Researcher: The target is Immunity protein 8 of a Streptomyces polymorphic toxin system: MRMNVISAVEALSDREYQRRVWIERDYPSGEYFDDFTLNVNILYDDTLVLEDPAATLGLILRSREEVEAMAQLASALNELFRGEGKEKADEEYVESPLWDVVVRSASVARRIMTGSG

The starting antibody Fv, numbered sequentially along each chain, is: VH: QVHLVQSGSELKKPGASVKVSCKASGYTFTDYPIKWVRQAPGQGLEWMGWIDPKIGKPAYAQGFTGRFVFSLDTSVDTAFLEISSLKTEDTGIYYCATKYYSFRLFPGSPSSGRWVWGRGTLVTVSS VL: QSVLTQPPSASGTPGQSVNISCSGSSSIIGNYNVYWYQQLPGTAPKLLIYRDNARPSGVPDRFSGSKSDTSASLAISGLRSEDEADYYCATLEYHLGRDLFGGGTKLTVL

This is the structural model for those sequences.
């Protein structure tokens, strides 16, 4: 599950990937699928790292710095959903003025989780 | 509230075709993939593949890349499974299913990805 | 072929506990959440366990799930005659959009 969390955070941090894969549906292979909803489902529903980051410490998250980074990403996504609602297309979320904070918070989380330290 | 309503039982001869329908209600049809699962008599569940209703793109499991075609009509929120050149080994119950995403409720809600299944369509192929 | 391996049958007497195993690779069971389905005769599968060990509303706590890196287990305590059903483990490979099902275990309550 940790690698799936890292993959989801990488997707949220990468505007070019979002444009190519989520918006243009230019998948790297014929069997590949990804969109914004899948990554939110991984992070909120399947792993709980954004719902309760502290509870995943020692399981999926490895440090309090990762817990803090996930808390900041959760805050950014919660603000996005409060401002835009939950029924928009991926393109509309990516174009939101609230999206920059999501990308930056995801970039911080990615560096902490994949960095040598 | 989320329902998948499947078409009724089918009795066919070898060599014929069949088209099973799966009508969705209670959610935005294009938000979730429709998955197809086969269950032969006395056998387990076998994943056949899925279709992305947003772009109409199917993906088939190995072994289902020939005579099996997934399609949809978004004007009536309906997915279809067509089986051509029917064989007796195609006899079984065919289910459609979808995963209900918690993201569509509230951020941070402890809602699971809940599967919603159709009731199944029995297809019998006999001479 | 089934990537997830279950015993074809299991049995117990009322009041006993049973475990149904689900074996696979670390790249599947260790990497994705495990789901369990109960299928009563003549009905569609019903979700019993999700996220390895969580129960949907209405599923009694005598059903529990657990997993290790290469296997998962459904435990049923306090067996009842109505638990006689087929049980399937499953996983979802996120970016392939496909589900993997175990071969199913027929539980008999003697």
């Amino acid at each position: 599950m940790r690698m799936n969390v890292i993959s989801a955070v990488e997707a949220l941090s990468d505007r070019e990937y979002q444009r190519r894969v989520w918006i243009e549906r230019d998948y790297p292979s014929g069997e590949y699928f990804d969109d914004f909803t899948l990554n939110v489902n991984i992070l909120y529903d399947d792993t709980l790292v954004l719902e309760d980051p502290a509870a995943t410490l020692g399981l999926i998250l490895r440090s309090r710095e990762e817990v803090e980074a996930m808390a900041q990403l959760a805050s950014a996504l919660n603000e996005l959903f409060r401002g835009e609602g939950k029924e928009k297309a991926d393109e509309e979320y990516v174009e939101s003025p609230l999206w920059d904070v999501v990308v930056r918070s995801a970039s911080v989380a990615r560096r902490i989780m994949t960095g040598s330290g | 509230q989320v329902h998948l309503v499947q078409s009724g039982s089918e009795l066919k001869k070898p060599g014929a075709s069949v088209k099973v329908s799966c009508k969705a209600s209670g959610y935005t049809f294009t938000d979730y993939p429709i998955k197809w699962v086969r269950q032969a008599p006395g056998q387990g569940l076998e994943w056949m593949g899925w279709i992305d209703p947003k772009i109409g793109k199917p993906a088939y499991a190995q072994g289902f890349t020939g005579r099996f075609v997934f399609s949809l009509d978004t004007s009536v929120d309906t997915a279809f499974l067509e089986i051509s050149s029917l064989k007796t080994e195609d006899t079984g119950i065919y289910y459609c299913a979808t995963k209900y995403y918690s993201f569509r409720l509230f951020p941070g809600s402890p809602s699971s990805g809940r599967w919603v299944w159709g009731r199944g369509t029995l297809v019998t192929v006999s001479s | 072929q089934s990537v997830l391996t279950q015993p074809p049958s299991a049995s117990g007497t009322p009041g006993q506990s049973v475990n149904i195993s689900c074996s696979g690779s670390s790249s599947i069971i260790g990497n994705y959440n495990v789901y369990w389905y109960q299928q009563l005769p003549g009905t569609a599968p019903k979700l019993l366990i999700y996220r390895d060990n969580a129960r949907p509303s209405g599923v009694p706590d005598r059903f529990s799930g657990s997993k290790s890196d290469t296997s998962a287990s459904l435990a049923i305590s306090g067996l009842r005659s109505e638990d006689e059903a087929d049980y399937y483990c499953a996983t979802l490979e996120y970016h392939l959009g496909r589900d993997l099902f175990g071969g199913g275990t027929k539980l008999t309550v003697l």

Modeller: All structures and outcomes here are computed predictions, with no experimental confirmation.

Researcher: Light R51 in CDR-L2 rests against target D46 and L48. Light Y94 in CDR-L3 contacts target M1, N4, L38 and I42 and hydrogen-bonds to D46. Is light R51P+Y94F a stronger binder or a weaker one?

Modeller: Far weaker, by prediction, with no reliable pose. Losing both a positive charge and a hydroxyl beside target D46 may be responsible, but their effects cannot be separated.

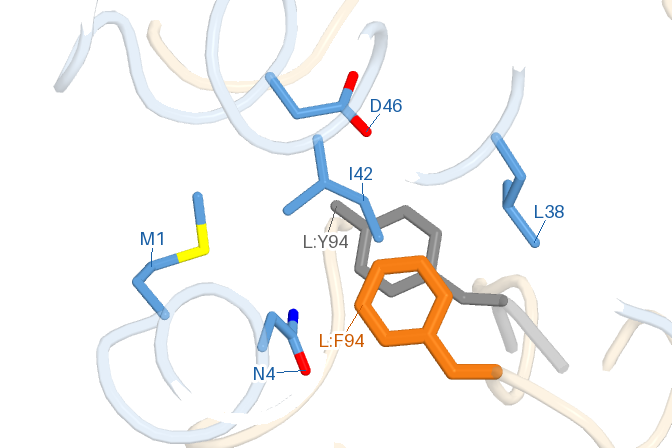
Light Y94F near target M1, N4, L38, I42 and D46, with the old side chain gray, the new orange and the target blue. The close-ups each come from a single predicted structure, whose polar contacts are dashed; the text counts only contacts that most of the models share.

Researcher: Heavy G108 in CDR-H3 grazes target E51. Does heavy G108L + light R51G, again replacing the arginine beside target D46, gain binding?

Modeller: No, predicted binding drops sharply, and the pose is uncertain. Arginine probably suits that acidic patch, though the leucine could also be at fault.

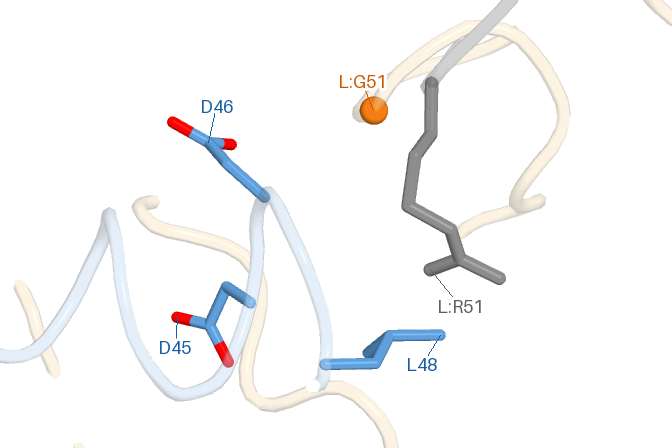
Light R51G near target D45, D46 and L48.

Researcher: Heavy F106 in CDR-H3 just brushes target K86. How would F106Y change the interaction?

Modeller: It likely wouldn't. The tyrosine finds no lasting contact, so its hydroxyl seems to add nothing.

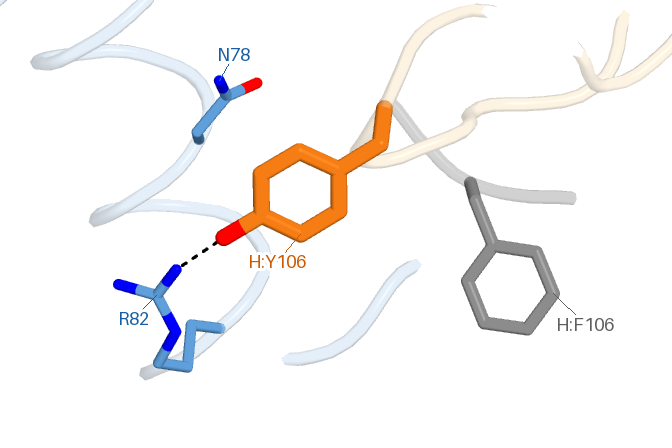
Heavy F106Y near target N78 and R82, with the old binder overlaid on the new pose.

Researcher: Light N33 in CDR-L1 touches target M1 and hydrogen-bonds to the D46 backbone. Is N33W expected to enhance or reduce affinity?

Modeller: It is expected to reduce it greatly, and no dependable pose emerges. Tryptophan is probably too bulky to replace the small amide and its hydrogen bond.

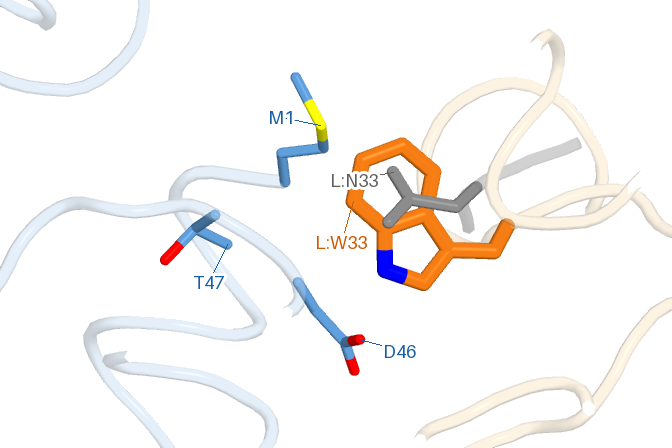
Light N33W near target M1, D46 and T47.

Researcher: Heavy L105 in CDR-H3 makes a backbone hydrogen bond to target K86, and light Y94 lies against target M1, N4, L38, I42 and D46. Does heavy L105V + light Y94H improve, impair or maintain binding?

Modeller: It likely impairs it. The valine has no stable contact. The histidine hydrogen-bonds to target N4 and D46 and retains I42, but loses M1 and L38. Light H95 also loses one hydrogen bond to the target F33 backbone. Reduced packing may contribute, but either substitution could be responsible.

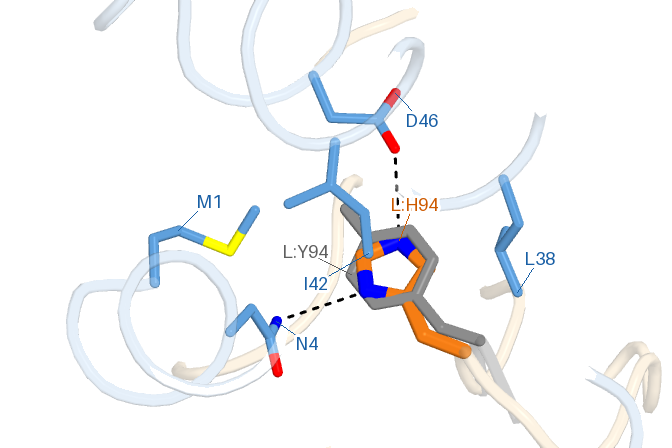
Light Y94H near target M1, N4, L38, I42 and D46.

Researcher: Heavy Y101 in CDR-H3 sits against target T37 and N41. Does Y101H strengthen the hold?

Modeller: No, predicted binding stays roughly level. Histidine keeps only T37, suggesting the N41 contact matters little in this parent.

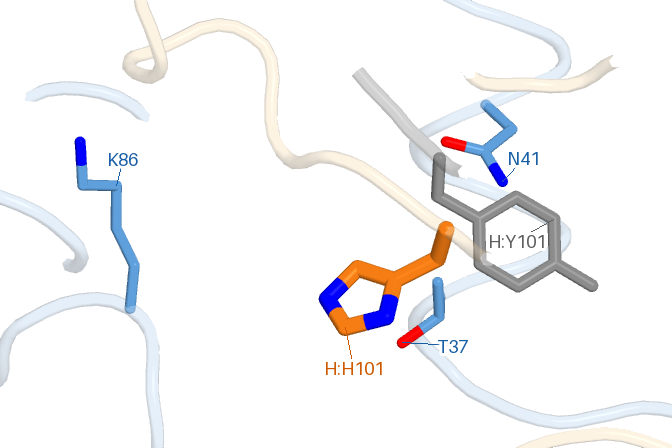
Heavy Y101H near target T37, N41 and K86.

Researcher: Light H95 in CDR-L3 contacts target Y32 and D34, and both its backbone and side chain hydrogen-bond to the F33 backbone. Is H95N stronger or weaker?

Modeller: Neither; it is predicted to bind equivalently. Asparagine preserves both bonds and the Y32 contact, and hydrogen-bonds to D34. Polar pairing seems to matter more than the ring. The starting design remains the parent.

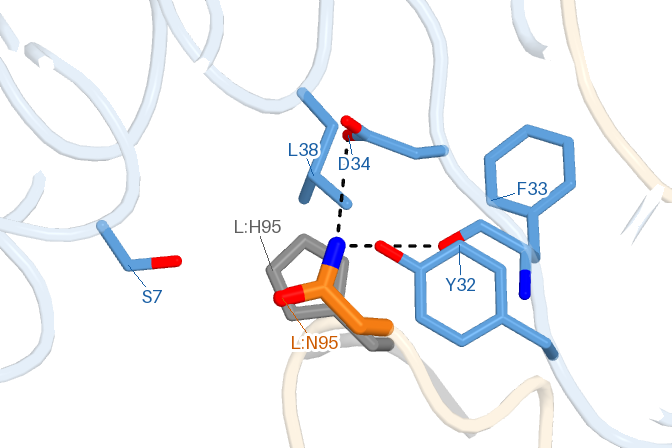
Light H95N near target S7, Y32, F33, D34 and L38.

Researcher: Heavy P33 in CDR-H1 has no consistent target contact. Is P33K a gain-of-binding variant?

Modeller: Yes, it gains predicted binding and becomes the parent. Lysine lies against target F33, plausibly using its long hydrocarbon stem to cover the ring.

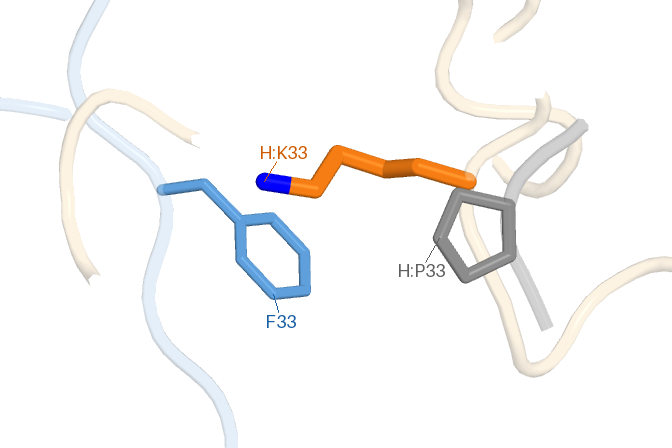
Heavy P33K near target F33.

Researcher: Heavy P107 in CDR-H3 leans on target E51. What would P107Q do to the interaction?

Modeller: Probably very little. Glutamine makes no persistent contact, so the proline's contact appears dispensable. The parent stays.

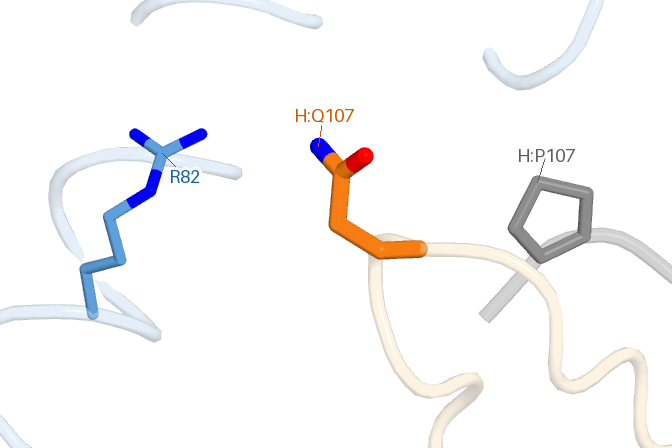
Heavy P107Q near target R82, with the old binder overlaid on the new pose.

Researcher: Heavy Y32 in CDR-H1 skims target T37, while light L92 in CDR-L3 has no regular contact. Should heavy Y32Q + light L92H enhance or reduce affinity?

Modeller: The pair is expected to enhance it, and both carry forward. The contacts don't explain why: neither new residue steadily touches the target, heavy D52 loses its salt bridge to target R25, and heavy D31 approaches the like-charged target E87.

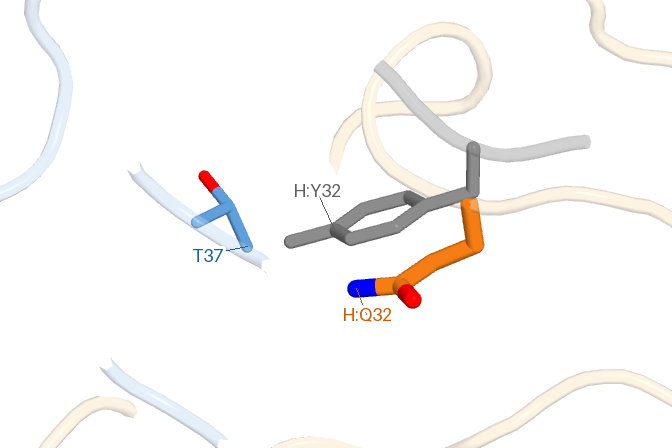
Heavy Y32Q near target T37.

Researcher: Heavy K33 meets target F33, and light H92 has no steady partner. Does reverting both, heavy K33P + light H92L, improve, impair or maintain binding?

Modeller: It likely impairs it, so the parent stays. The pose shifts, and light L96 loses target E31. Leucine 92 makes no stable contact, while proline now touches target F33 too, so that contact alone cannot explain lysine's earlier benefit. The heavy D52 bridge to target R25 returns and heavy D31 leaves target E87, yet neither rescues the variant.

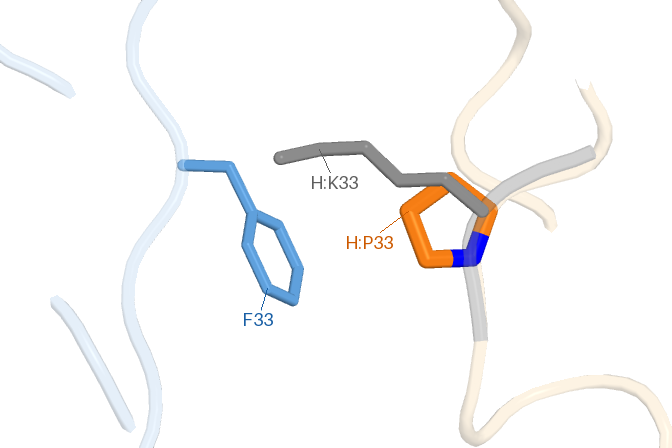
Heavy K33P near target F33, with the old binder overlaid on the new pose.

Researcher: Heavy F103 in CDR-H3 now contacts target V40 and D45, and light R51 still meets target D46 and L48. Does heavy F103A + light R51F tighten the grip?

Modeller: No, modelled binding is far weaker, without a trustworthy pose. Both aromatic packing and a positive charge are probably missed. Every light R51 replacement has fared badly, but always alongside another substitution.

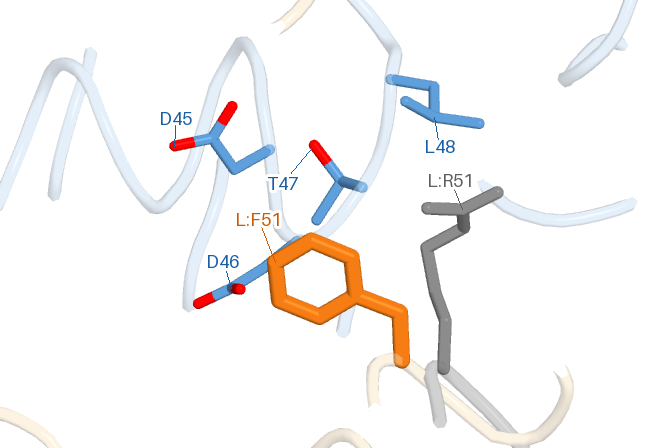
Light R51F near target D45, D46, T47 and L48.

Researcher: Heavy F106 and G108 in CDR-H3 have no lasting contacts in this parent. Is F106L+G108R stronger or weaker?

Modeller: Stronger, by prediction, and it becomes the parent. Leucine meets target N78, while arginine contacts target Y44 and E51 and forms a salt bridge with D45. Heavy Y101 gains a hydrogen bond to target D46, and heavy R104 one to the K86 backbone, although light Y94 loses target L38. Charge complementarity is a plausible reason, but neither substitution is isolated.

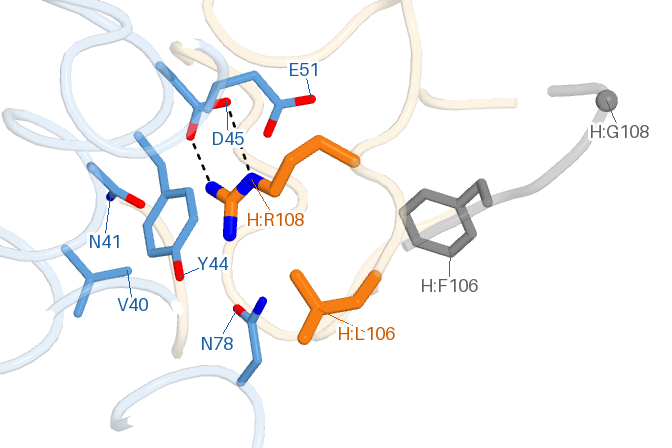
Heavy G108R and F106L near target V40, N41, Y44, D45, E51 and N78, with the old binder overlaid on the new pose.

Researcher: Light Y94 now covers target M1, N4, I42 and D46. Does Y94P gain binding?

Modeller: No, the predicted loss is large. Proline retains only target I42, and heavy L106 loses target N78. New contacts elsewhere, including heavy S112 with target D45, don't compensate. This site apparently needs the ring's reach, and proline may also distort the loop.

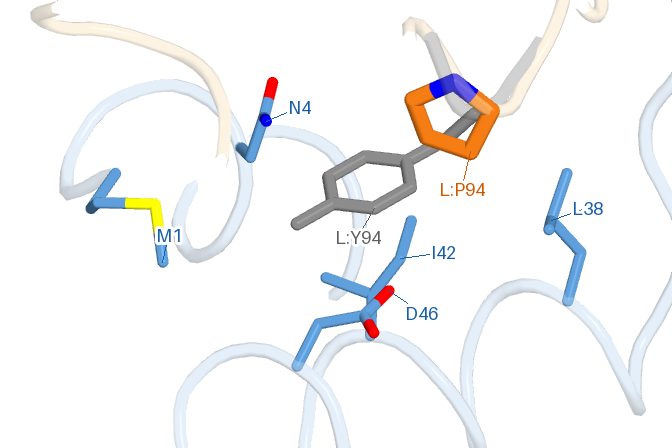
Light Y94P near target M1, N4, L38, I42 and D46.

Researcher: Which design is best overall?

Modeller: The one carrying heavy Y32Q+P33K+F106L+G108R and light L92H, predicted to bind far better than the start, with a confident interface: VH: QVHLVQSGSELKKPGASVKVSCKASGYTFTDQKIKWVRQAPGQGLEWMGWIDPKIGKPAYAQGFTGRFVFSLDTSVDTAFLEISSLKTEDTGIYYCATKYYSFRLLPRSPSSGRWVWGRGTLVTVSS VL: QSVLTQPPSASGTPGQSVNISCSGSSSIIGNYNVYWYQQLPGTAPKLLIYRDNARPSGVPDRFSGSKSDTSASLAISGLRSEDEADYYCATHEYHLGRDLFGGGTKLTVL

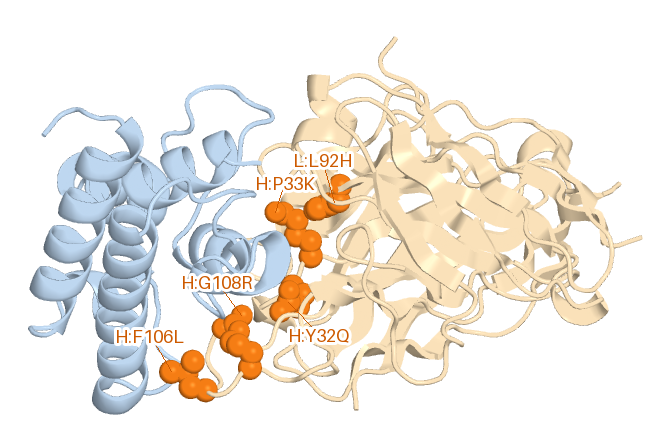
The final complex, with the target pale blue, the binder pale orange and side chains that differ from the start as orange spheres.

Researcher: What does this target want from a binder?

Modeller: The predictions favor positive charge around target D45 and D46, supplied by heavy R108, heavy K99 and light R51, though none is tested alone. They favor a large aromatic at light 94 against target M1, N4 and I42, a small amide at light 33 for the D46 backbone, and histidine or asparagine at light 95 for the F33 backbone. Lysine is preferred to proline at heavy 33, and heavy F103 is probably worth keeping against target V40. Heavy 101, 106 and 107 tolerate some change. The predictions argue against bulk at light 33, proline at light 94 and, less certainly, removing the charge at light 51.